# Reshaping a minibinder against a peptidyl-prolyl isomerase

A glutamate on a loop of the target, a peptidyl-prolyl cis-trans isomerase from leotiomyceta, offered its negative charge to a cluster of arginines and serines on a 68-residue minibinder. All structures and binding effects described here were computed, and none was tested experimentally.

Target sequence: MPPKGKGGDKDKSKAKDAGEAKGGKTKGAQSINVRHVLCEKHAKKEEALAKLNAGSKFDEVAREFSEDKARQGGSLGWKTKGALMPEFEAVAFELAASTTNSPKWGECKTSEGYHIIMVEGRR

Starting binder: LSAAERREARRLLRLLDEEIEYYRGRPDSEEYRRGVEMRDYIRRTGLVDYFSDRSIRKLEERARRRAQ

The predicted pose of the binder on its target:
């Protein structure tokens, strides 16, 4: 079971008055607009991280380093819970939304390799 | 799932069945273990977007080489 968002204060926001009707299903994000950088080799992932830490844009790093969706800047589009590998999903749904110019990312490892993940939107 | 997604899932499952059979004598190989993992996941969920471009291309390349 993936963890629910751990952002603390965001959980207690009352913007979800609609949730009292039937909105238990909208309590957390139902889908996320997600990008990732996937590298089979750990060393390659470390190079990608170094670029991100140096201020490179996430989509540019993905075009250069990612072994999945590189031509799309790592974009996977909108994904619902259940559509992603469990390890990936657990990290991705906890990330705050950010932009490719100022990304907030997490990392995970799956059977596909090493992932660096960001979320651009939630709905 | 759309009809296109179901068709893609069936295509990949056929490639995976062939690959698993080819590597049956080498069950410790990455190709066998990975092939079984991919096949089982698609059978359980119907989802194909889950697998990277690299993984799908490598599966397709191996299938093509076996057909030659």

That glutamate, E112, met binder R34 in helix 2, S52 in the following loop, and R54 and S55 in helix 3. Helix 3 also reached target E40, E67, D68 and K69, while the binder loop lay against target K79, A83, L84 and M85. Each round began from the best design so far, and only replacements that improved predicted binding were carried forward.

## Round 1: D49S

The loop replacement D49S left predicted binding essentially unchanged. A salt bridge to target K79 became a hydrogen bond, suggesting that a neutral polar partner could also satisfy this lysine. The design kept D49.

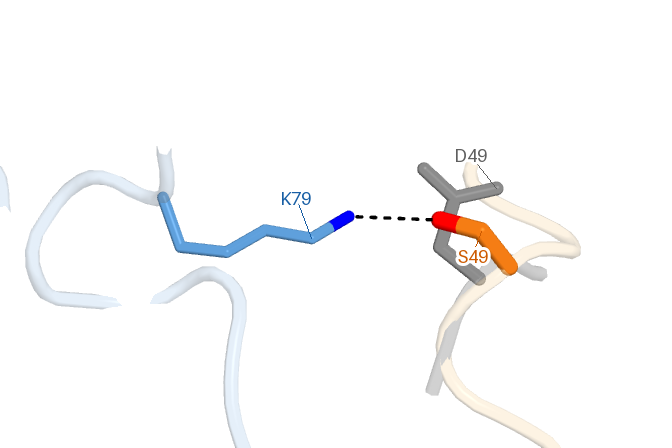
D49S is shown beside target K79, with the old side chain gray, the new one orange and the target blue. These views use one predicted model apiece and draw its polar contacts as dashes; the description keeps to bonds found in a majority of the models.

## Round 2: D53N and R54K

Together, D53N and R54K sharply reduced predicted binding. At the start of helix 3, D53 had formed a salt bridge with target K69, and R54 with target E40, E67 and E112. The variant could not be placed reliably, and either seemingly conservative replacement might have been responsible.

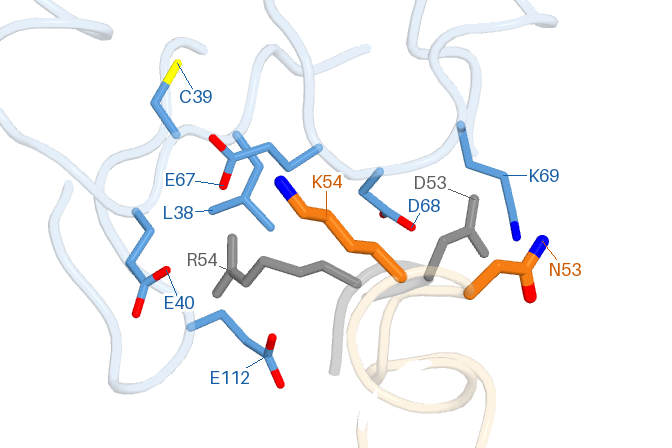
D53N and R54K are laid onto the earlier pose near target E40, E67, D68, K69 and E112.

## Round 3: R33A and V48T

With R33A in helix 2 and V48T in the loop, predicted affinity increased. Neither position made lasting contact with the target before or after, so the contacts did not explain the gain. Both replacements were carried forward.

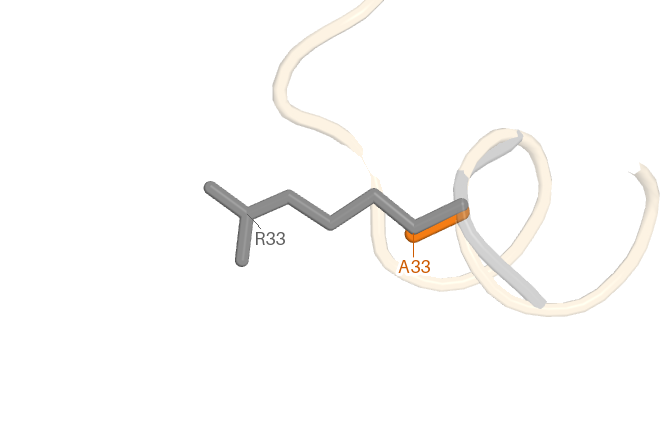
R33A is shown with the old binder laid onto the new pose and no target residue close enough to draw.

## Round 4: D53E and E60A

D53E and E60A, both in helix 3, gave a much poorer predicted binder. E60 had no persistent target partner, whereas D53 had hydrogen-bonded with target D68 and K69. No dependable complex emerged. Glutamate preserves the charge, so its extra length was a plausible cause, although E60A could have contributed.

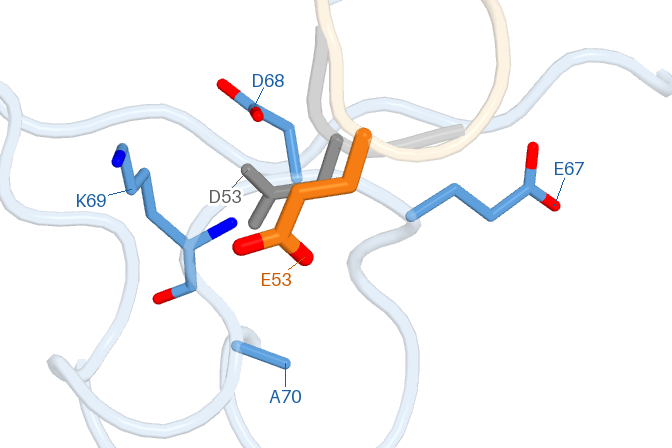
D53E appears beside target E67, D68, K69 and A70.

## Round 5: R34P and D53I

R34P with D53I was predicted to diminish binding greatly. The pair removed the charges that had engaged target E112 and K69, respectively, and left the binder's position uncertain. Proline may have disturbed helix 2, and isoleucine's nonpolar side chain probably suited its charged surroundings poorly.

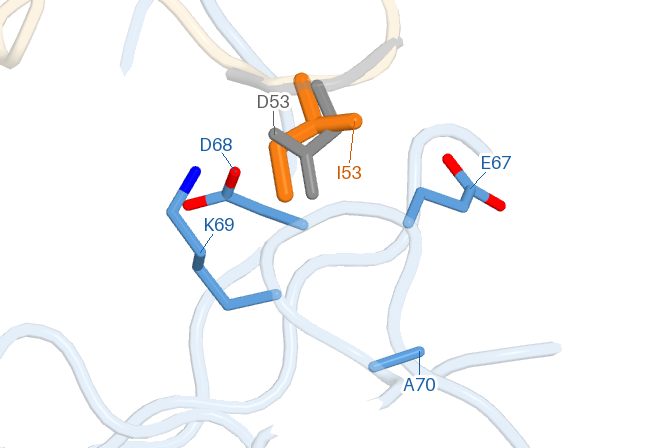
D53I is overlaid on the earlier pose near target E67, D68, K69 and A70.

## Round 6: F51N and S52K

Predicted affinity fell steeply with the loop replacements F51N and S52K. F51 had only grazed the target, while S52 had rested against target D68 and hydrogen-bonded to E112. Lysine might have been too long there despite its complementary charge, but no reliable complex was available to show this.

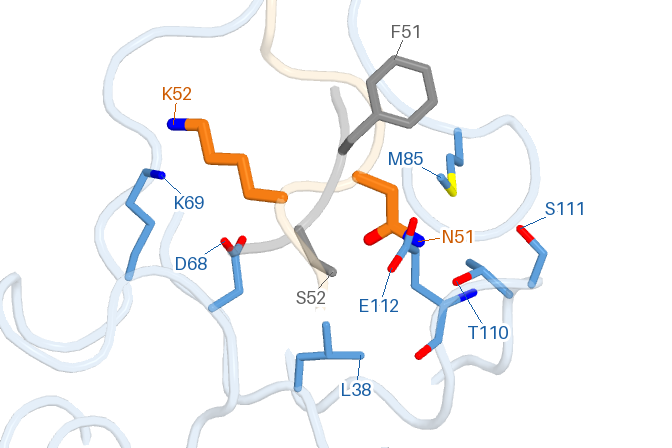
F51N and S52K are laid onto the earlier pose near target D68, K69, M85 and E112.

## Round 7: D53N and S55R

The variant carrying D53N and S55R was predicted to bind far more weakly. It lacked both the charge facing target K69 and the helix 3 hydroxyl bonded to target E112, and its placement was unresolved. Extra positive charge near an acidic surface apparently did not compensate.

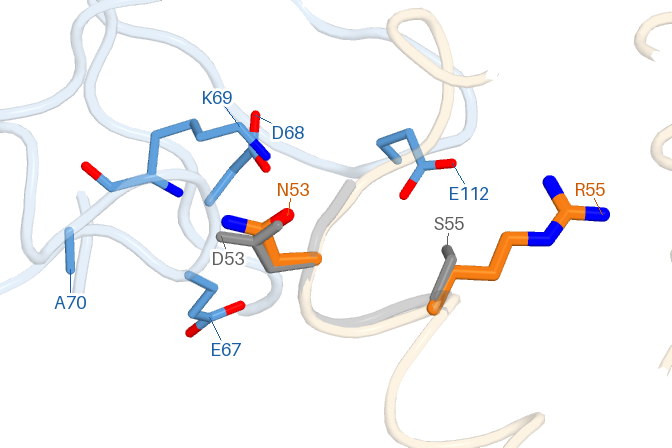
D53N and S55R are superimposed on the earlier pose beside target D68, K69 and E112.

## Round 8: D53E and S55F

Combining D53E with S55F strongly reduced predicted binding. Phenylalanine's side chain cannot reproduce serine's hydrogen bond to target E112, and the longer acid may have fitted less well beside target D68 and K69. The new contacts could not be established.

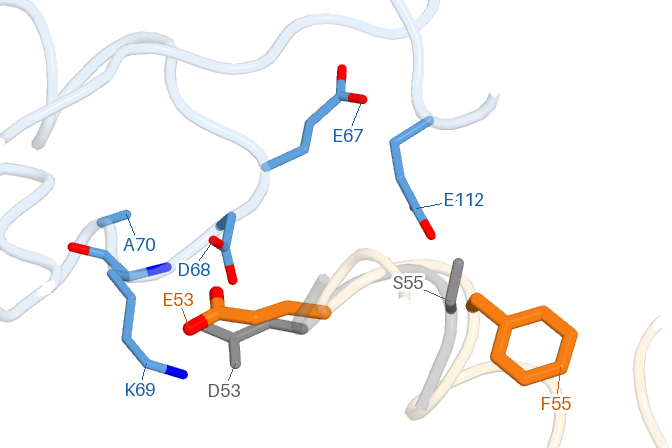
D53E and S55F are overlaid on the earlier pose with target D68, K69 and E112.

## Round 9: S52D and R54W

S52D and R54W caused a large decrease in predicted affinity. Aspartate put a negative charge at a position that had touched target D68 and E112, while tryptophan removed the positive partner of target E40, E67 and E112. Both plausibly spoiled the charge match, though the bound arrangement was uncertain.

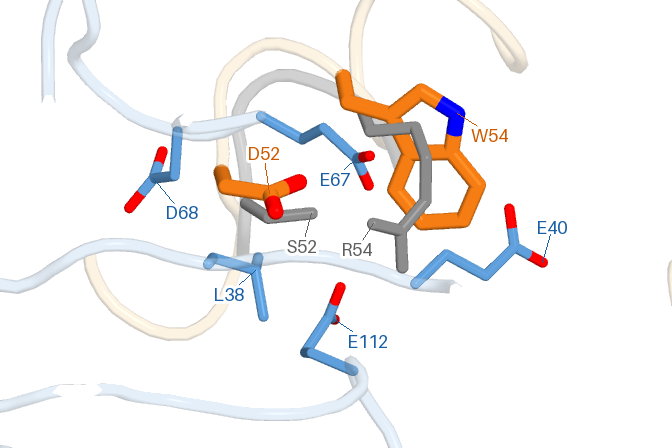
S52D and R54W are laid onto the earlier pose among target L38, E40, E67, D68 and E112.

## Round 10: S52N and S55K

S52N paired with S55K made a far poorer predicted binder. Both serines had hydrogen-bonded to target E112. Asparagine and lysine can also donate hydrogen bonds, yet no trustworthy complex resulted, hinting that short reach mattered at one or both positions.

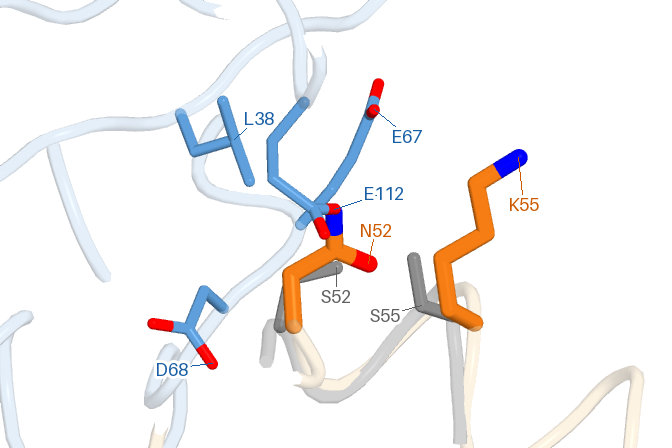
S52N and S55K are superimposed on the earlier pose near target L38, E67, D68 and E112.

## Round 11: R54K

R54K alone greatly reduced predicted binding. Arginine had linked target E40, E67 and E112 and hydrogen-bonded to the E112 backbone, but with lysine the binder could not be positioned reliably. Because the charge was preserved, the likely requirement was arginine's broad guanidinium group, which donates hydrogen bonds in several directions. This replacement could also have accounted for round 2.

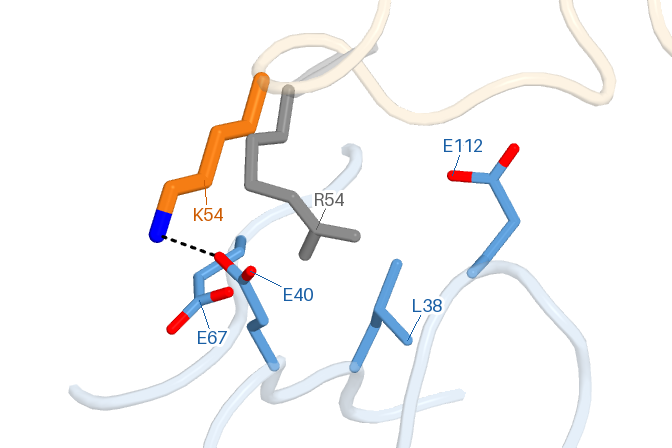
R54K is shown with target L38, E40, E67 and E112.

## Round 12: F51L

F51L improved predicted binding. Both side chains only brushed target D68 and E112, but contacts shifted elsewhere. Binder Y41 settled against target A83 and hydrogen-bonded to its backbone, D49 pressed against target K79, and Y50 lost contact with A83. The smaller leucine may have let the loop and helix 2 sit more favorably. It joined the best design so far.

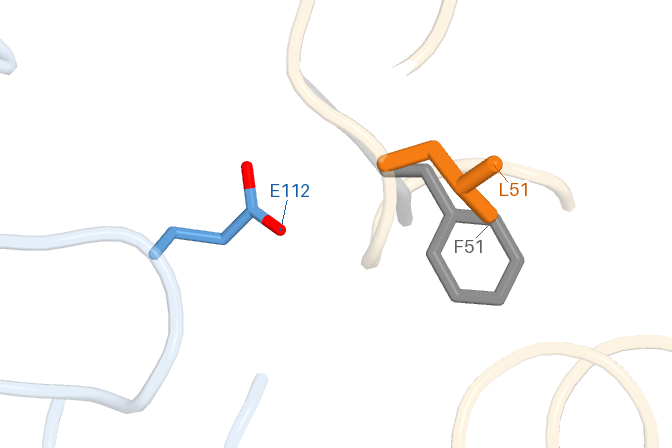
F51L appears near target E112.

## Round 13: Y41R and D53E

With Y41R and D53E, predicted affinity dropped sharply. In helix 2, R41 lost tyrosine's contacts with target A83 and scarcely reached P86, whereas E53 retained the interactions with target D68 and K69. Binder Y50 gained a hydrogen bond to the target G82 backbone, but E37 lost its bond to target S111, and R54 its salt bridge to E40. Either replacement could have shifted the interface.

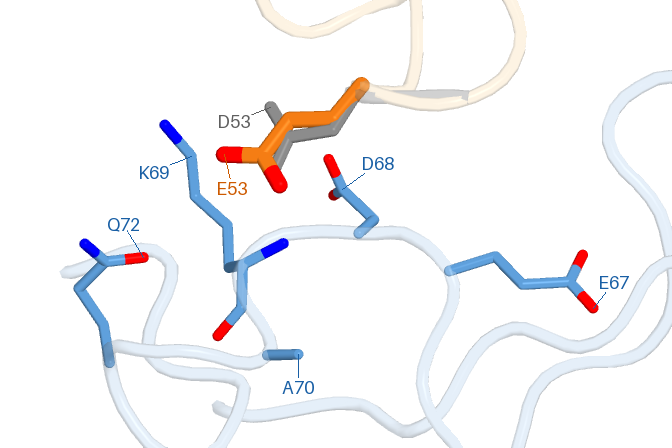
D53E is drawn with target E67, D68, K69, A70 and Q72.

## Round 14: D49S and L51F

D49S and L51F together were predicted to weaken binding greatly. S49 only skimmed target K79, where aspartate had formed a salt bridge, and F51 stayed peripheral. Binder E37, R54 and K58 also lost interactions with target S111, E67 and E40, respectively. Undoing round 12 probably contributed, although D49S, neutral earlier, might have mattered in this background.

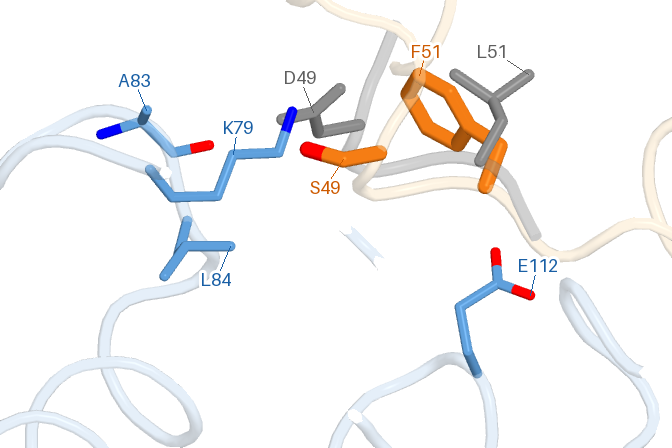
D49S and L51F are shown near target K79, A83, L84 and E112.

## Round 15: R34K and Y41M

R34K and Y41M, both in helix 2, were predicted to boost binding. K34 preserved the salt bridge to target E112, while M41 exchanged contacts with target A83 for nonpolar contact with M85. Binder Y50 made the opposite exchange, leaving M85 to lie against A83 and hydrogen-bond to its backbone. This arrangement may have fitted the patch better, but neither replacement could be credited alone. Both were carried forward.

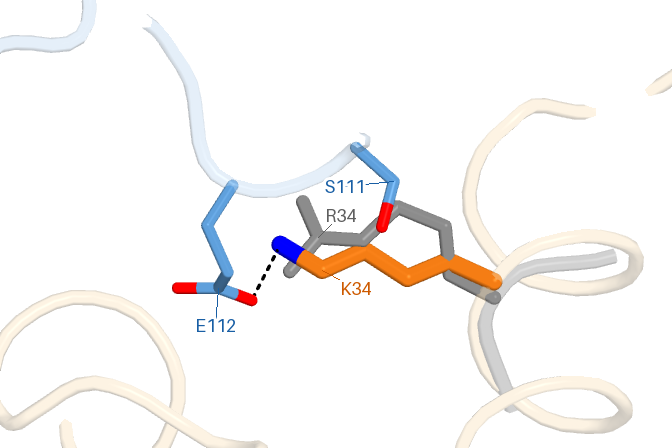
R34K appears beside target S111 and E112.

## Round 16: K34L and D53E

K34L with D53E yielded a much poorer predicted binder. Leucine gave up the salt bridge to target E112, and E53 touched target K69 without forming one. Binder M38 and S52 also lost interactions with E112, and R54 its backbone hydrogen bond to target E67, suggesting a wider loosening.

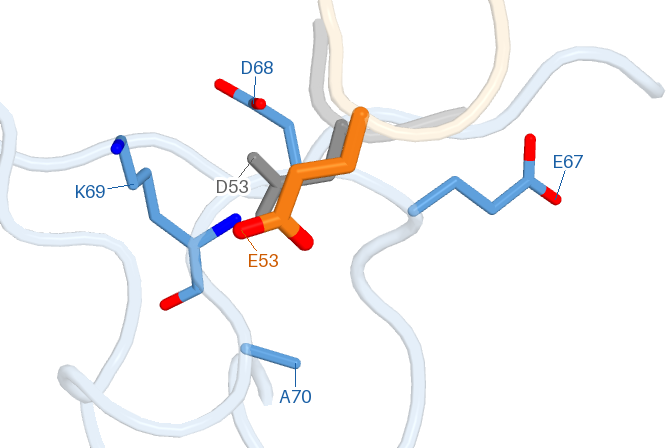
D53E is shown against target E67, D68, K69 and A70.

## Round 17: M38N and R54F

Predicted binding was severely reduced by M38N and R54F. M38 in helix 2 had nestled against target M85 and E112, and R54 had paired with target E67 and E112. The variant had no well-defined placement. Given round 11, losing arginine was probably enough, leaving the effect of M38N unknown.

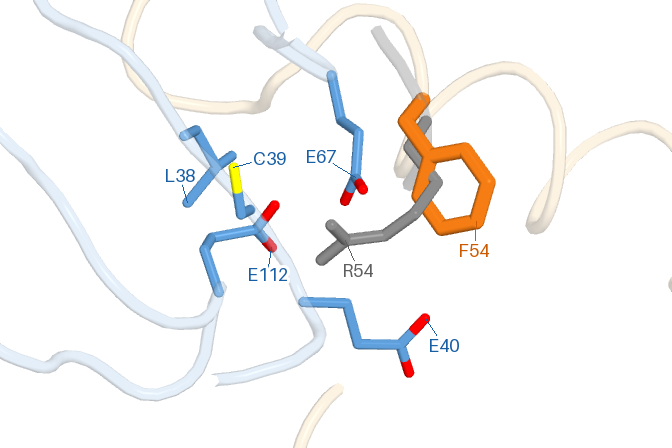
R54F is laid onto the earlier pose among target L38, C39, E40, E67 and E112.

## Round 18: K34R and S55F

K34R and S55F greatly decreased predicted affinity. R34 kept the salt bridge to target E112 and added contacts with S111, but F55 lost serine's hydrogen bond to E112. Binder L47 also left target A83, and S52 lost its backbone bond to E112. Since earlier designs had accommodated R34, the bulky phenylalanine was the likelier cause.

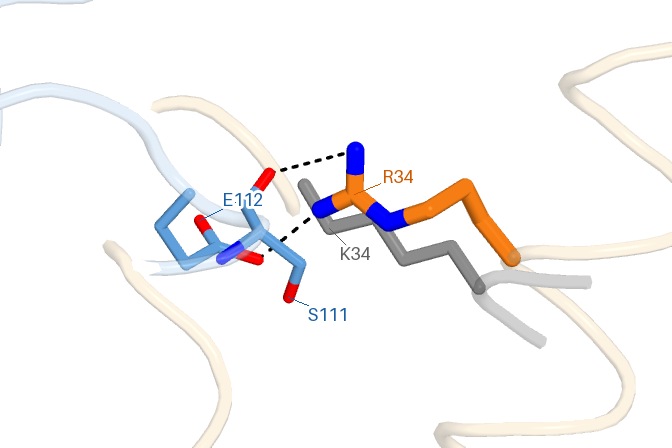
K34R is drawn beside target S111 and E112.

## Round 19: T48Y and L51F

With T48Y and L51F, the design was predicted to bind much more weakly. T48 had no stable target contact and L51 only brushed target E112, so direct contacts explained little. The added aromatic rings may have distorted the binder loop, but the complex was too uncertain to tell.

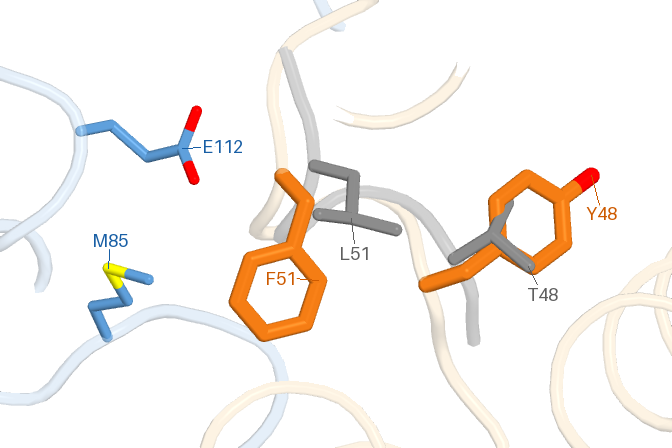
T48Y and L51F are shown with target M85 and E112.

## What this target wants from a binder

The best design overall came from round 15 and carried R33A, R34K, Y41M, V48T and F51L. It was predicted to bind far more tightly than the start, with a confidently modeled interface.

Final binder: LSAAERREARRLLRLLDEEIEYYRGRPDSEEYAKGVEMRDMIRRTGLTDYLSDRSIRKLEERARRRAQ

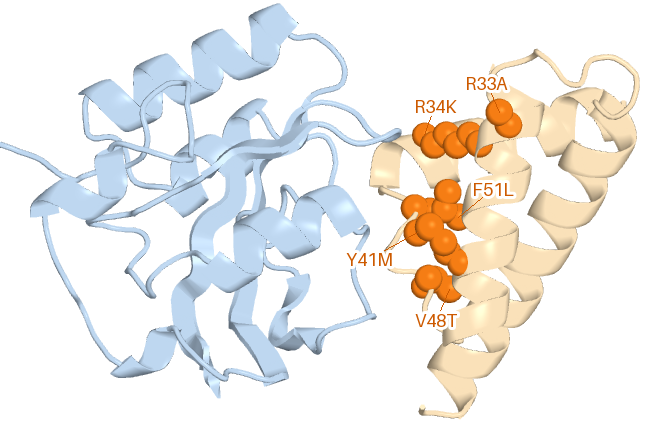
The final complex shows the target in pale blue and the binder in pale orange, with side chains that differ from the start as orange spheres.

The predictions favored a polar core of binder S52, D53, R54 and S55. The evidence was clearest for R54 among the target's glutamates, where even lysine was a poor substitute. Small serines beside target E112 and a short acid beside K69 also appeared preferable, although those positions were only changed alongside others.

Around this core, the favored design paired binder K34 and K58 with target E112 and E40, and binder E37 and D49 with target S111 and K79. Binder M38, M41, L47 and Y50 covered the nonpolar stretch from target A83 to M85. Leucine was preferred to phenylalanine at binder position 51 despite little direct contact.

The predictions argued against replacing R54, enlarging the core serines, altering D53 or adding aromatic bulk to the loop. Matching the target's charge appeared insufficient unless side-chain length and hydrogen-bond geometry matched as well.